# Substitutions in a nanobody facing a bacterial N-acetyltransferase domain

The surface covered by this nanobody consisted of an exposed β-strand and a neighbouring helical face on a bacterial N-acetyltransferase domain-containing protein. Structures and effects on binding all came from computational prediction, and none was measured.

Target sequence: MSPKTREAAEKGLPNALFTVTLYDKDRLIGMGRVIGDGGTVFQIVDIAVLKSYQGQGYGSLIMEHIMQYIKGVAVESTYVSLIADYPADKLYTKFGFIPTEPDSGGMYIKY

Starting nanobody: QVQLQESGGGLVQAGGSLRLSCAASGNIRKINSVGWYRQAPGKEREFVAAISKDNIRAYADSVKGRFTISRDNAKNTVYLQMNSLKPEDTAVYYCASALAEYWGQGTQVTVSS

The two are predicted to dock like this:
């Protein structure tokens, strides 16, 4: 997960449609967010698990809750996307996500 | 197969607390995550909190810091401690598995101002 400035976080975080956080006792160990317009387009962002907790199924746990949220709000023609950093693409294919290549690709600008 | 039964709902003043219980029949250890969802009248069902078989707790941002989920394996029961309740917490609360494969019948929580 890329670091975010305080200014960007203050503008953006209140506008997430869904945020889930994971705790081991009181320690925050992971999170995931969904943004979008609530109907036609959703994007899954900020899937993160602390390094010492990786490889133990917690990314899947986050995705399970995100996909439950999506199932509760998705309608015909709803589009859900994400950018998968390799090798995390294997996590997302388990939940039915399909690469857009060769028909399209991801593009970005970072400020 | 697992059956889930909620209890503990009721009417409470804003700022108050309630503790919901979800008793499971069958082997709850076969379920990766058990938790709570809620649905207010005219609204979509939304995730509240869940606890995994490894005691990893998940929370929706709207309840983080106010609600605490826990599990008692000896009693085959999951609890949701709800503190600092607000009128917007008013809903039917359902105990469910992570992928909604097993649902309870729901328990009403009403928070008056």
């Amino acid at each position: 997960m890329s670091p975010k400035t305080r200014e960007a976080a203050e503008k953006g975080l209140p506008n997430a449609l869904f945020t889930v956080t994971l705790y081991d006792k009181d320690r925050l160990i992971g999170m995931g967010r969904v943004i979008g317009d609530g109907g036609t387009v959703f994007q899954i962002v900020d899937i993160a698990v602390l390094k010492s907790y990786q490889g133990q199924g917690y990314g899947s746990l986050i995705m399970e809750h995100i996909m439950q949220y999506i199932k509760g709000v998705a309608v015909e023609s709803t589009y859900v996307s994400l950018i998968a950093d390799y090798p995390a693409d294997k996590l997302y294919t388990k939940f039915g996500f399909i690469p857009t290549e060769p028909d399209s690709g991801g593009m970005y600008i970072k400020y | 197969q697992v059956q889930l039964q909620e209890s503990g709902g009721g009417l409470v003043q804003a700022g108050g607390s309630l503790r919901l219980s979800c008793a499971a029949s069958g082997n709850i250890r076969k379920i990766n995550s058990v938790g709570w969802y809620r649905q207010a009248p005219g609204k979509e069902r939304e995730f509240v909190a869940a606890i995994s078989k490894d005691n990893i707790r998940a929370y929706a941002d709207s309840v983080k810091g106010r609600f605490t989920i826990s599990r008692d394996n000896a009693k085959n029961t999951v609890y949701l401690q709800m503190n600092s309740l607000k009128p917007e917490d008013t809903a039917v609360y359902y105990c469910a598995s992570a992928l909604a494969e097993y649902w309870g019948q729901g328990t009403q929580v009403t928070v008056s101002s």

Numbering runs sequentially along each chain, without an antibody scheme. Initially, binder R57, Y59 and D61 made backbone hydrogen bonds to target Y23, T21 and T19, respectively. Binder F47 lay against target F18, V20 and H65. Each candidate carried substitutions in the parent sequence, the best nanobody up to that point, and was compared with it.

## A50G and L99P

Binder A50 in CDR2 grazed target H65, while L99 in CDR3 grazed target E64 and Q68. I'd call the pair a predicted loser for binding, and it was dropped. The candidate had no reliable placement on the target. Glycine loosens a backbone and proline constrains it, so either could have disturbed the binding surface.

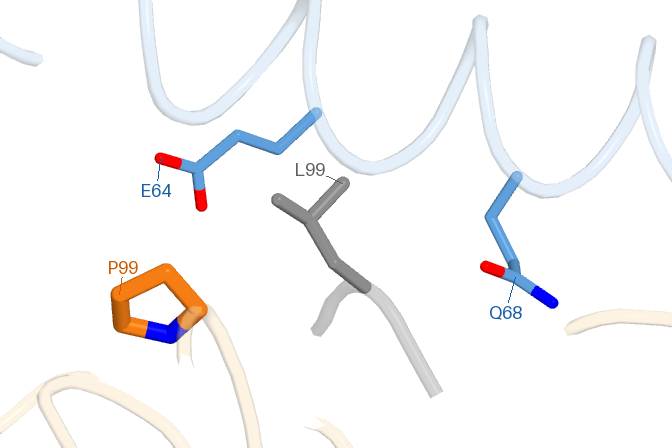
L99P overlaid on the parent's pose near target E64 and Q68, with the old side chain gray, the new one orange and target residues blue. Each close-up shows one of several predicted models, with close polar atoms joined by dashes; the text goes by what most predictions agree on, which may be fewer bonds.

## L99F

Binder L99, with its marginal contacts to target E64 and Q68, became phenylalanine. The predicted effect on binding was positive, and this became the parent sequence. F99 rested against target E64, and binder A58 gained contact with target H65. The larger ring probably covered helix surface that leucine could scarcely reach.

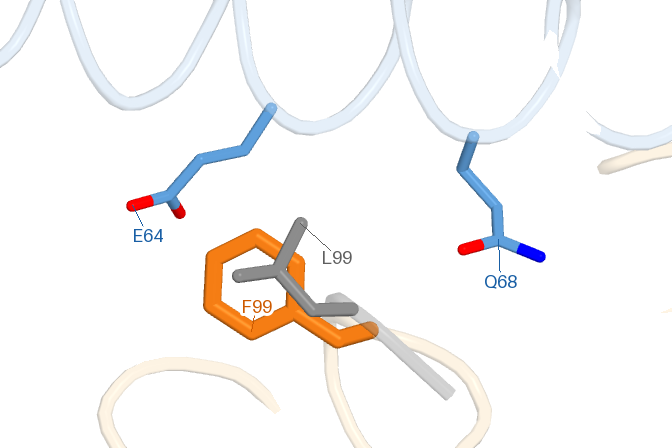
L99F with target E64 and Q68.

## N55G

Binder N55 in CDR2 only brushed target Y23. Predicted binding under N55G was preserved, and the parent sequence stayed. Glycine made similarly faint contact, suggesting that the asparagine side chain contributed little.

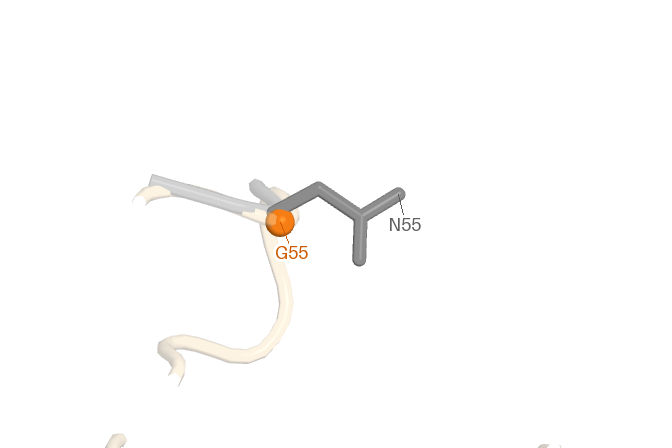
N55G, with no target residue close enough to draw.

## R57Y and F99Q

Binder R57 in CDR2 paired through its backbone with target Y23, and F99 lay against target E64. I'd call this combination a loser for modelled binding, so it was discarded. Y57 kept the backbone bond. Q99 still touched target E64 and hydrogen-bonded to it, but binder A58 lost target H65. An exposed hydrogen bond may have been poor compensation for the ring, although R57Y could also have contributed.

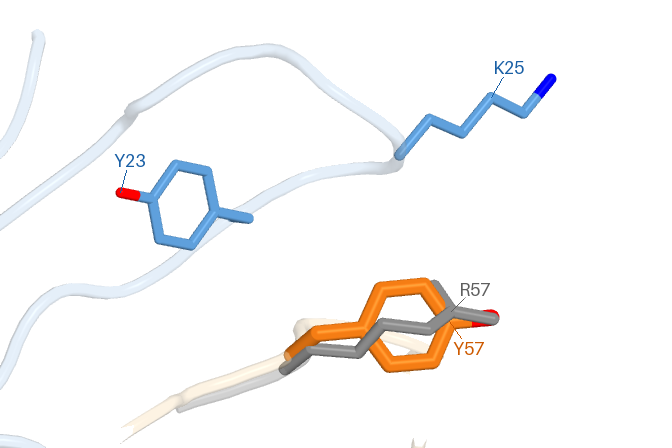
R57Y with target Y23 and K25.

## N32R

Binder N32 in CDR1 barely reached target E64. The computed effect of N32R on binding was positive, and it joined L99F in the parent sequence. R32 formed a salt bridge with target E64. Arginine apparently supplied both the length and the positive charge needed to engage this carboxylate.

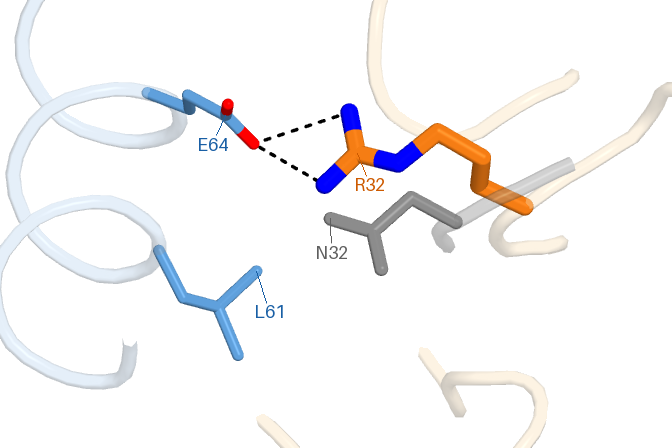
N32R with target L61 and E64.

## F99L

Binder F99, now contacting target E64 and H65, was returned to leucine. Predicted binding was impaired, so phenylalanine stayed. L99 retained target E64 but lost H65. This reversal suggested that the ring's broader coverage mattered even with the salt bridge available.

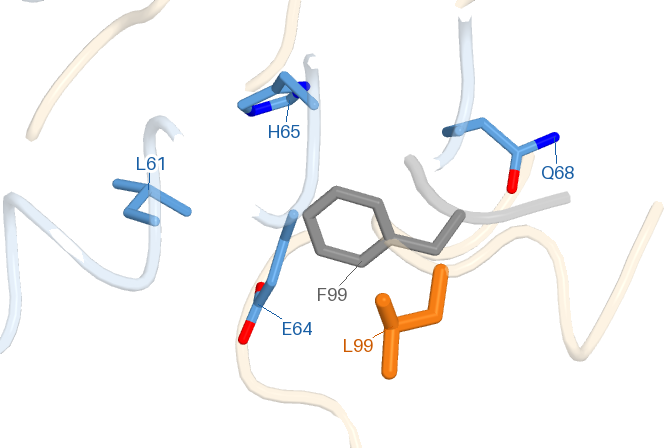
F99L with target L61, E64, H65 and Q68.

## I56T

Binder I56 in CDR2 nestled among target L22, D24, I29 and Y58. I'd call I56T a heavy loser for predicted binding, and it was rejected. No dependable binding arrangement emerged. Threonine is branched like isoleucine but smaller and polar, so it probably failed to fill this largely hydrophobic pocket.

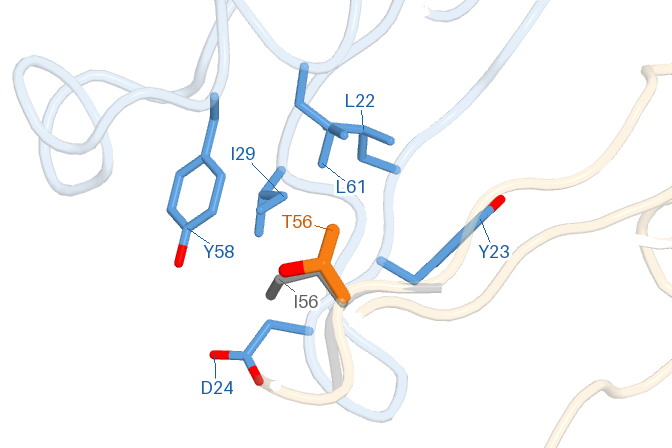
I56T overlaid on the parent's pose among target L22, Y23, D24, I29, Y58 and L61.

## D54E

Binder D54 in CDR2 hydrogen-bonded to target Y58. The predicted effect of D54E on binding was negative, and aspartate was kept. E54 only skimmed the tyrosine and lost the bond. Since the charge was unchanged, the extra methylene probably put the carboxylate out of position.

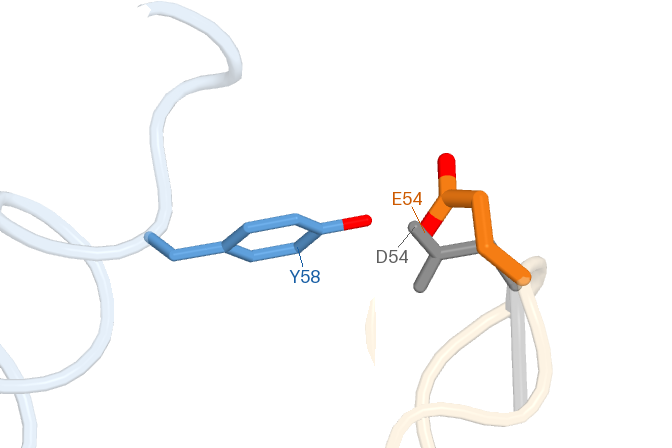
D54E with target Y58.

## R57Q and Y59H

Binder R57 and Y59, both in CDR2, made backbone bonds to target Y23 and T21, respectively, and the Y59 ring leaned on target Y23. Modelled binding was preserved, leaving the parent sequence unchanged. Both bonds survived, H59 maintained the ring contact, and Q57 added a hydrogen bond to the backbone of target K25. Histidine seemed an adequate substitute here, and the extra bond brought no net gain.

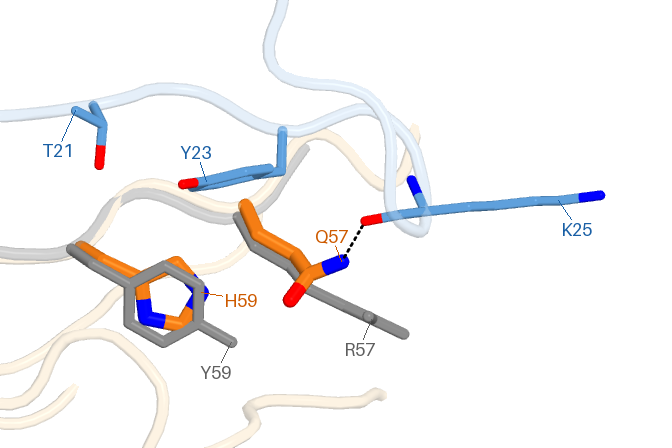
Y59H and R57Q with target T21, Y23 and K25.

## D54M and Y59S

Binder D54 supplied the hydrogen bond to target Y58, while Y59 engaged the backbone of target T21 and the side of Y23. I'd call the pair a major predicted loser for binding, and it went no further. The nanobody's position became uncertain. Methionine cannot reproduce the carboxylate's bond, and serine lacks a ring, so either loss might have been responsible.

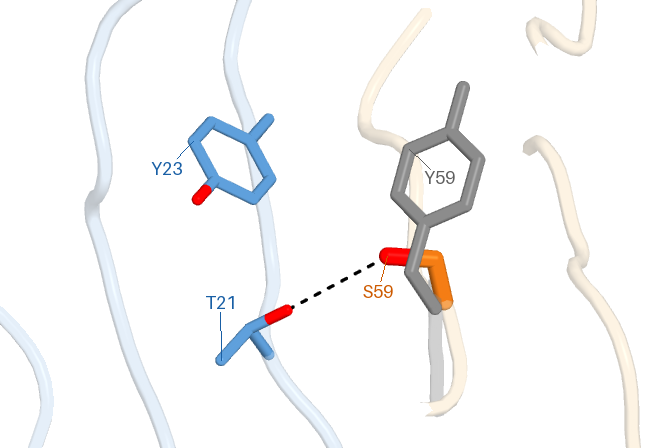
Y59S with target T21 and Y23.

## I56Y and R57W

Binder I56 occupied the pocket around target L22 and I29, next to the backbone bond from R57 to target Y23. The predicted effect on binding was strongly negative, and neither substitution was kept. No trustworthy complex was obtained. Tyrosine may have overfilled the pocket, although the bulky tryptophan could also have interfered.

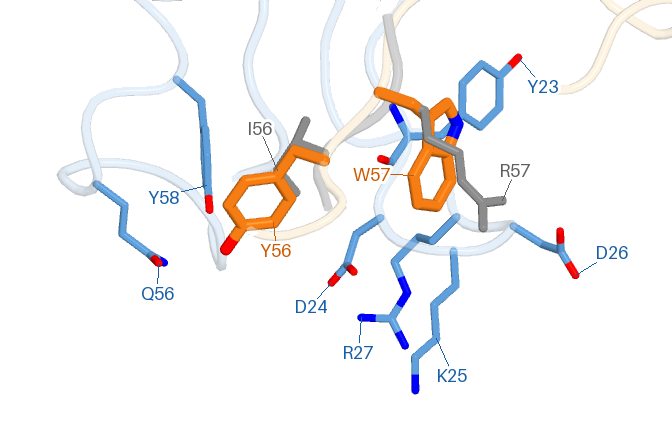
I56Y and R57W overlaid on the parent's pose near target Y23, D24, K25 and Y58.

## R57K and A98G

Binder R57 made its backbone bond to target Y23, whereas A98 in CDR3 had no persistent target contact. Computed binding was preserved, and the parent sequence was retained. K57 kept the bond and G98 stayed uninvolved, consistent with a conservative exchange and a change outside the interface.

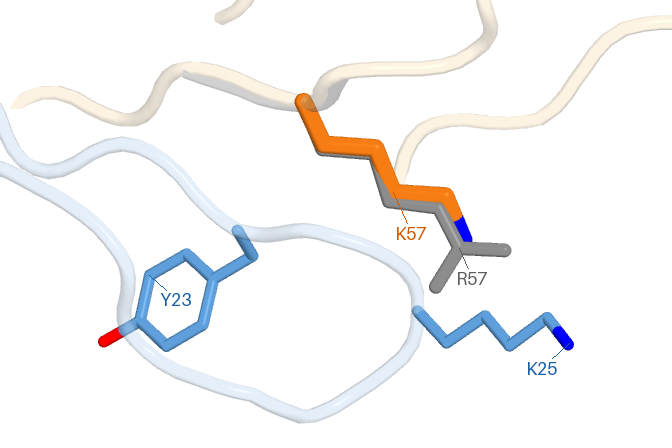
R57K with target Y23 and K25.

## R57L and A100G

Binder R57 paired with the backbone of target Y23, and A100 in CDR3 lightly touched target Q68. I'd call this pair a predicted winner for binding, and both entered the parent sequence. L57 and G100 kept those contacts, while binder F99 additionally reached target L61. Glycine may have let CDR3 settle closer, or leucine may have relieved repulsion near target K25. Neither was tested alone, so the credit could not be divided.

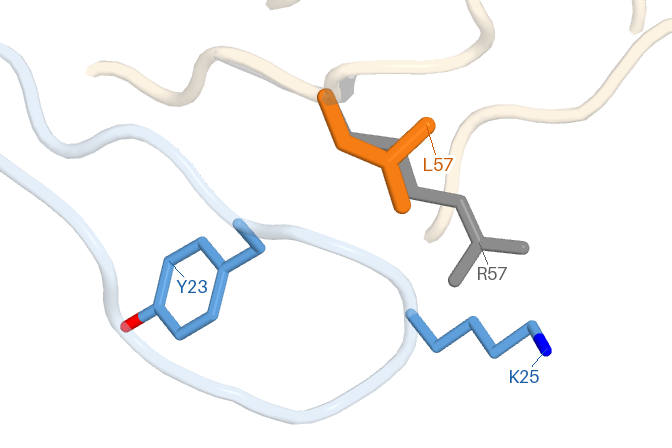
R57L with target Y23 and K25.

## N55G in the updated parent sequence

Binder N55 still sat at the fringe of target Y23 when glycine was tried again. The predicted effect on binding was neutral, and asparagine remained. The contact stayed marginal, again suggesting little role for this side chain.

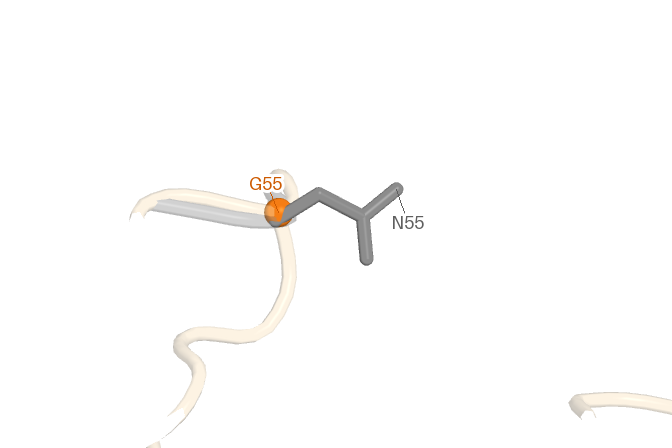
N55G in the updated parent sequence, with no target residue near enough to draw.

## S33I and G100S

Binder S33 in CDR1 just reached target L61, and G100 grazed target Q68. Predicted binding was severely impaired, so the candidate was dropped. It could not be placed reliably. Both substitutions added bulk near the helical face, and either might have crowded it.

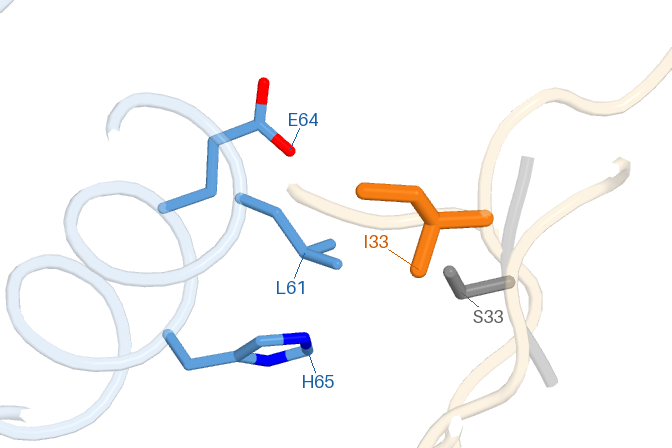
S33I from the double substitution, with target L61, E64 and H65.

## S33I

Binder S33, lightly touching target L61, was then replaced on its own. I'd call S33I a heavy loser for modelled binding, and serine stayed. Again no credible arrangement emerged. Isoleucine alone was therefore sufficient for the collapse, probably because its branched side chain needed more room than was available. The effect of G100S remained unknown.

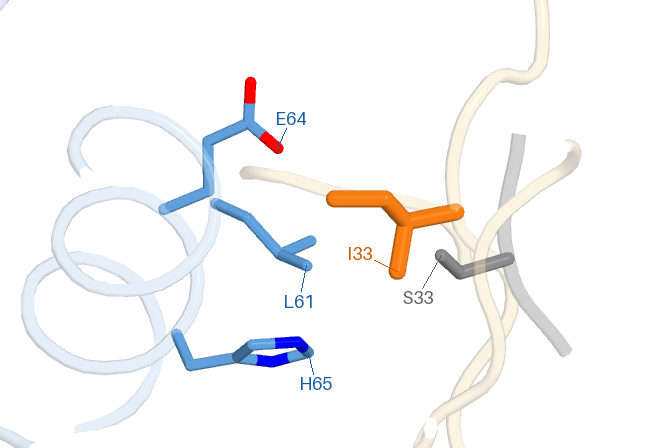
S33I alone, with target L61, E64 and H65.

## L57M and F99Y

Binder L57 held the backbone bond to target Y23, and F99 covered target L61, E64 and H65. The computed effect on binding was strongly negative, and both substitutions were discarded. M57 kept the bond and added contacts with target Y23 and K25. Y99 touched and hydrogen-bonded to target E64 but lost L61 and H65, and binder I56 also lost target L61. The hydroxyl may have pulled the ring away from its nonpolar contacts, though methionine's part was unresolved.

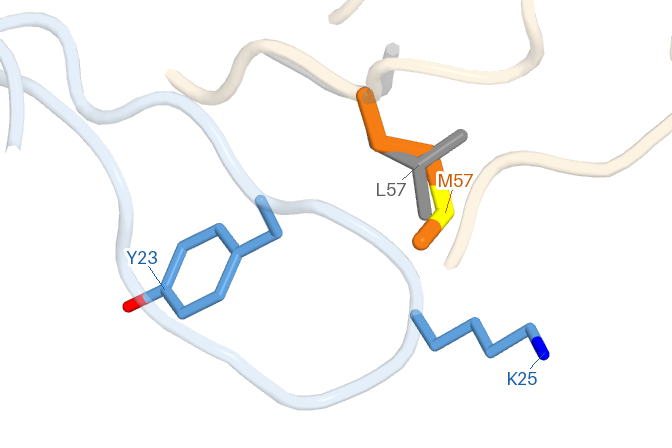
L57M with target Y23 and K25.

## V34I

Binder V34 in CDR1 had no lasting contact with the target. Predicted binding under V34I was preserved, and the parent sequence stood. I34 made none either, so the extra methylene was apparently accommodated outside the interface.

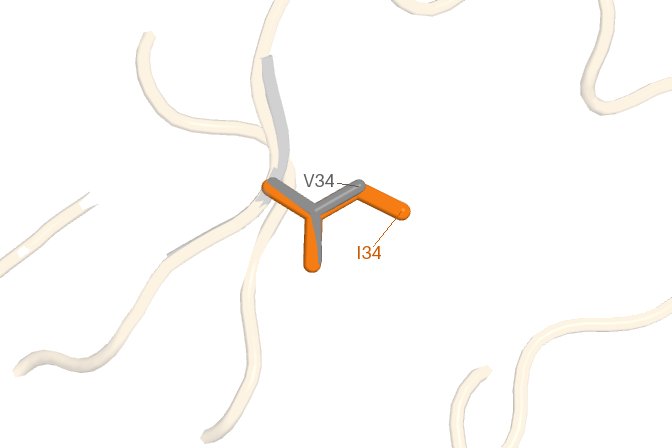
V34I, with no target residue within drawing range.

## K53R

Binder K53 in CDR2 lacked a steady target partner. I'd call K53R neutral for predicted binding, and it was not adopted. Arginine kept the charge and likewise found no partner, which probably explains the unchanged result.

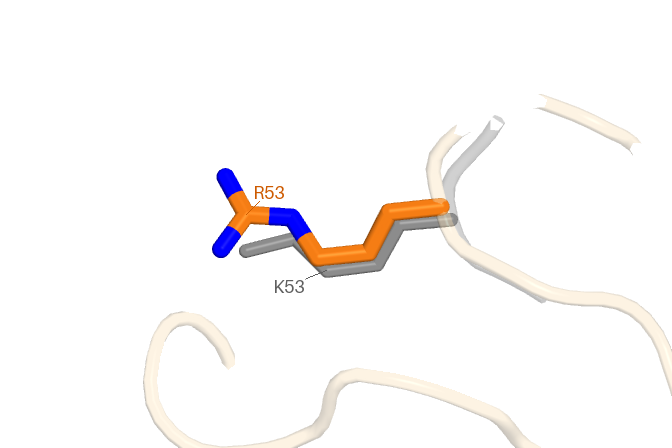
K53R, with no target residue close enough to show.

## The resulting nanobody and what the target favors

The best design carried N32R, R57L, L99F and A100G. Its predicted binding was far better than the starting nanobody's, and its interface was modelled with confidence.

Final nanobody: QVQLQESGGGLVQAGGSLRLSCAASGNIRKIRSVGWYRQAPGKEREFVAAISKDNILAYADSVKGRFTISRDNAKNTVYLQMNSLKPEDTAVYYCASAFGEYWGQGTQVTVSS

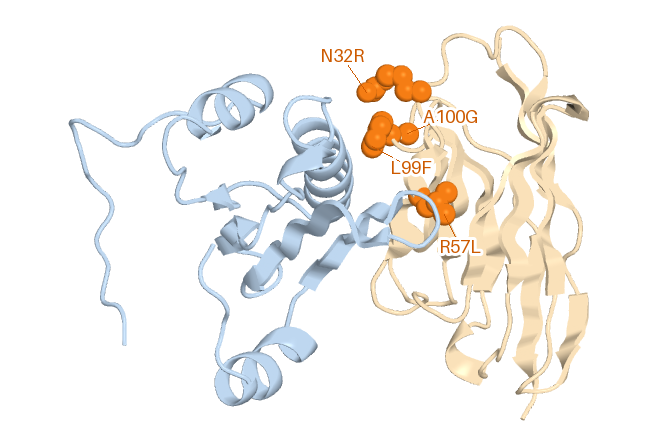
The final complex, with the target pale blue, the binder pale orange and side chains that differ from the start shown as orange spheres.

Along the target's strand, the predictions favored backbone pairing from binder positions 57, 59 and 61 to target Y23, T21 and T19. Position 57 kept its bond with varied side chains, and leucine with G100 did best. A ring at binder position 59 appeared useful against target Y23, which binder K64 also touched. Beside the strand, the predictions favored a medium-sized hydrophobe, binder I56, among target L22, D24, I29, Y58 and L61, with the short carboxylate of binder D54 bonding to target Y58.

On the helical face, they favored a long cation at binder position 32 for target E64, and phenylalanine at 99 across target L61, E64 and H65. Binder F47 and A58 also covered target H65, with F47 extending to F18. Binder positions 34, 53, 55 and 98 offered no gain from the changes tried.

The predictions argued against isoleucine in place of the small binder S33, threonine at 56, a longer acid at 54 and leucine at 99. Candidates with proline or polar side chains at 99, or tyrosine at 56, also fared worse, though each carried a second substitution. New hydrogen bonds to target E64 did not rescue candidates that had lost packing against the helix.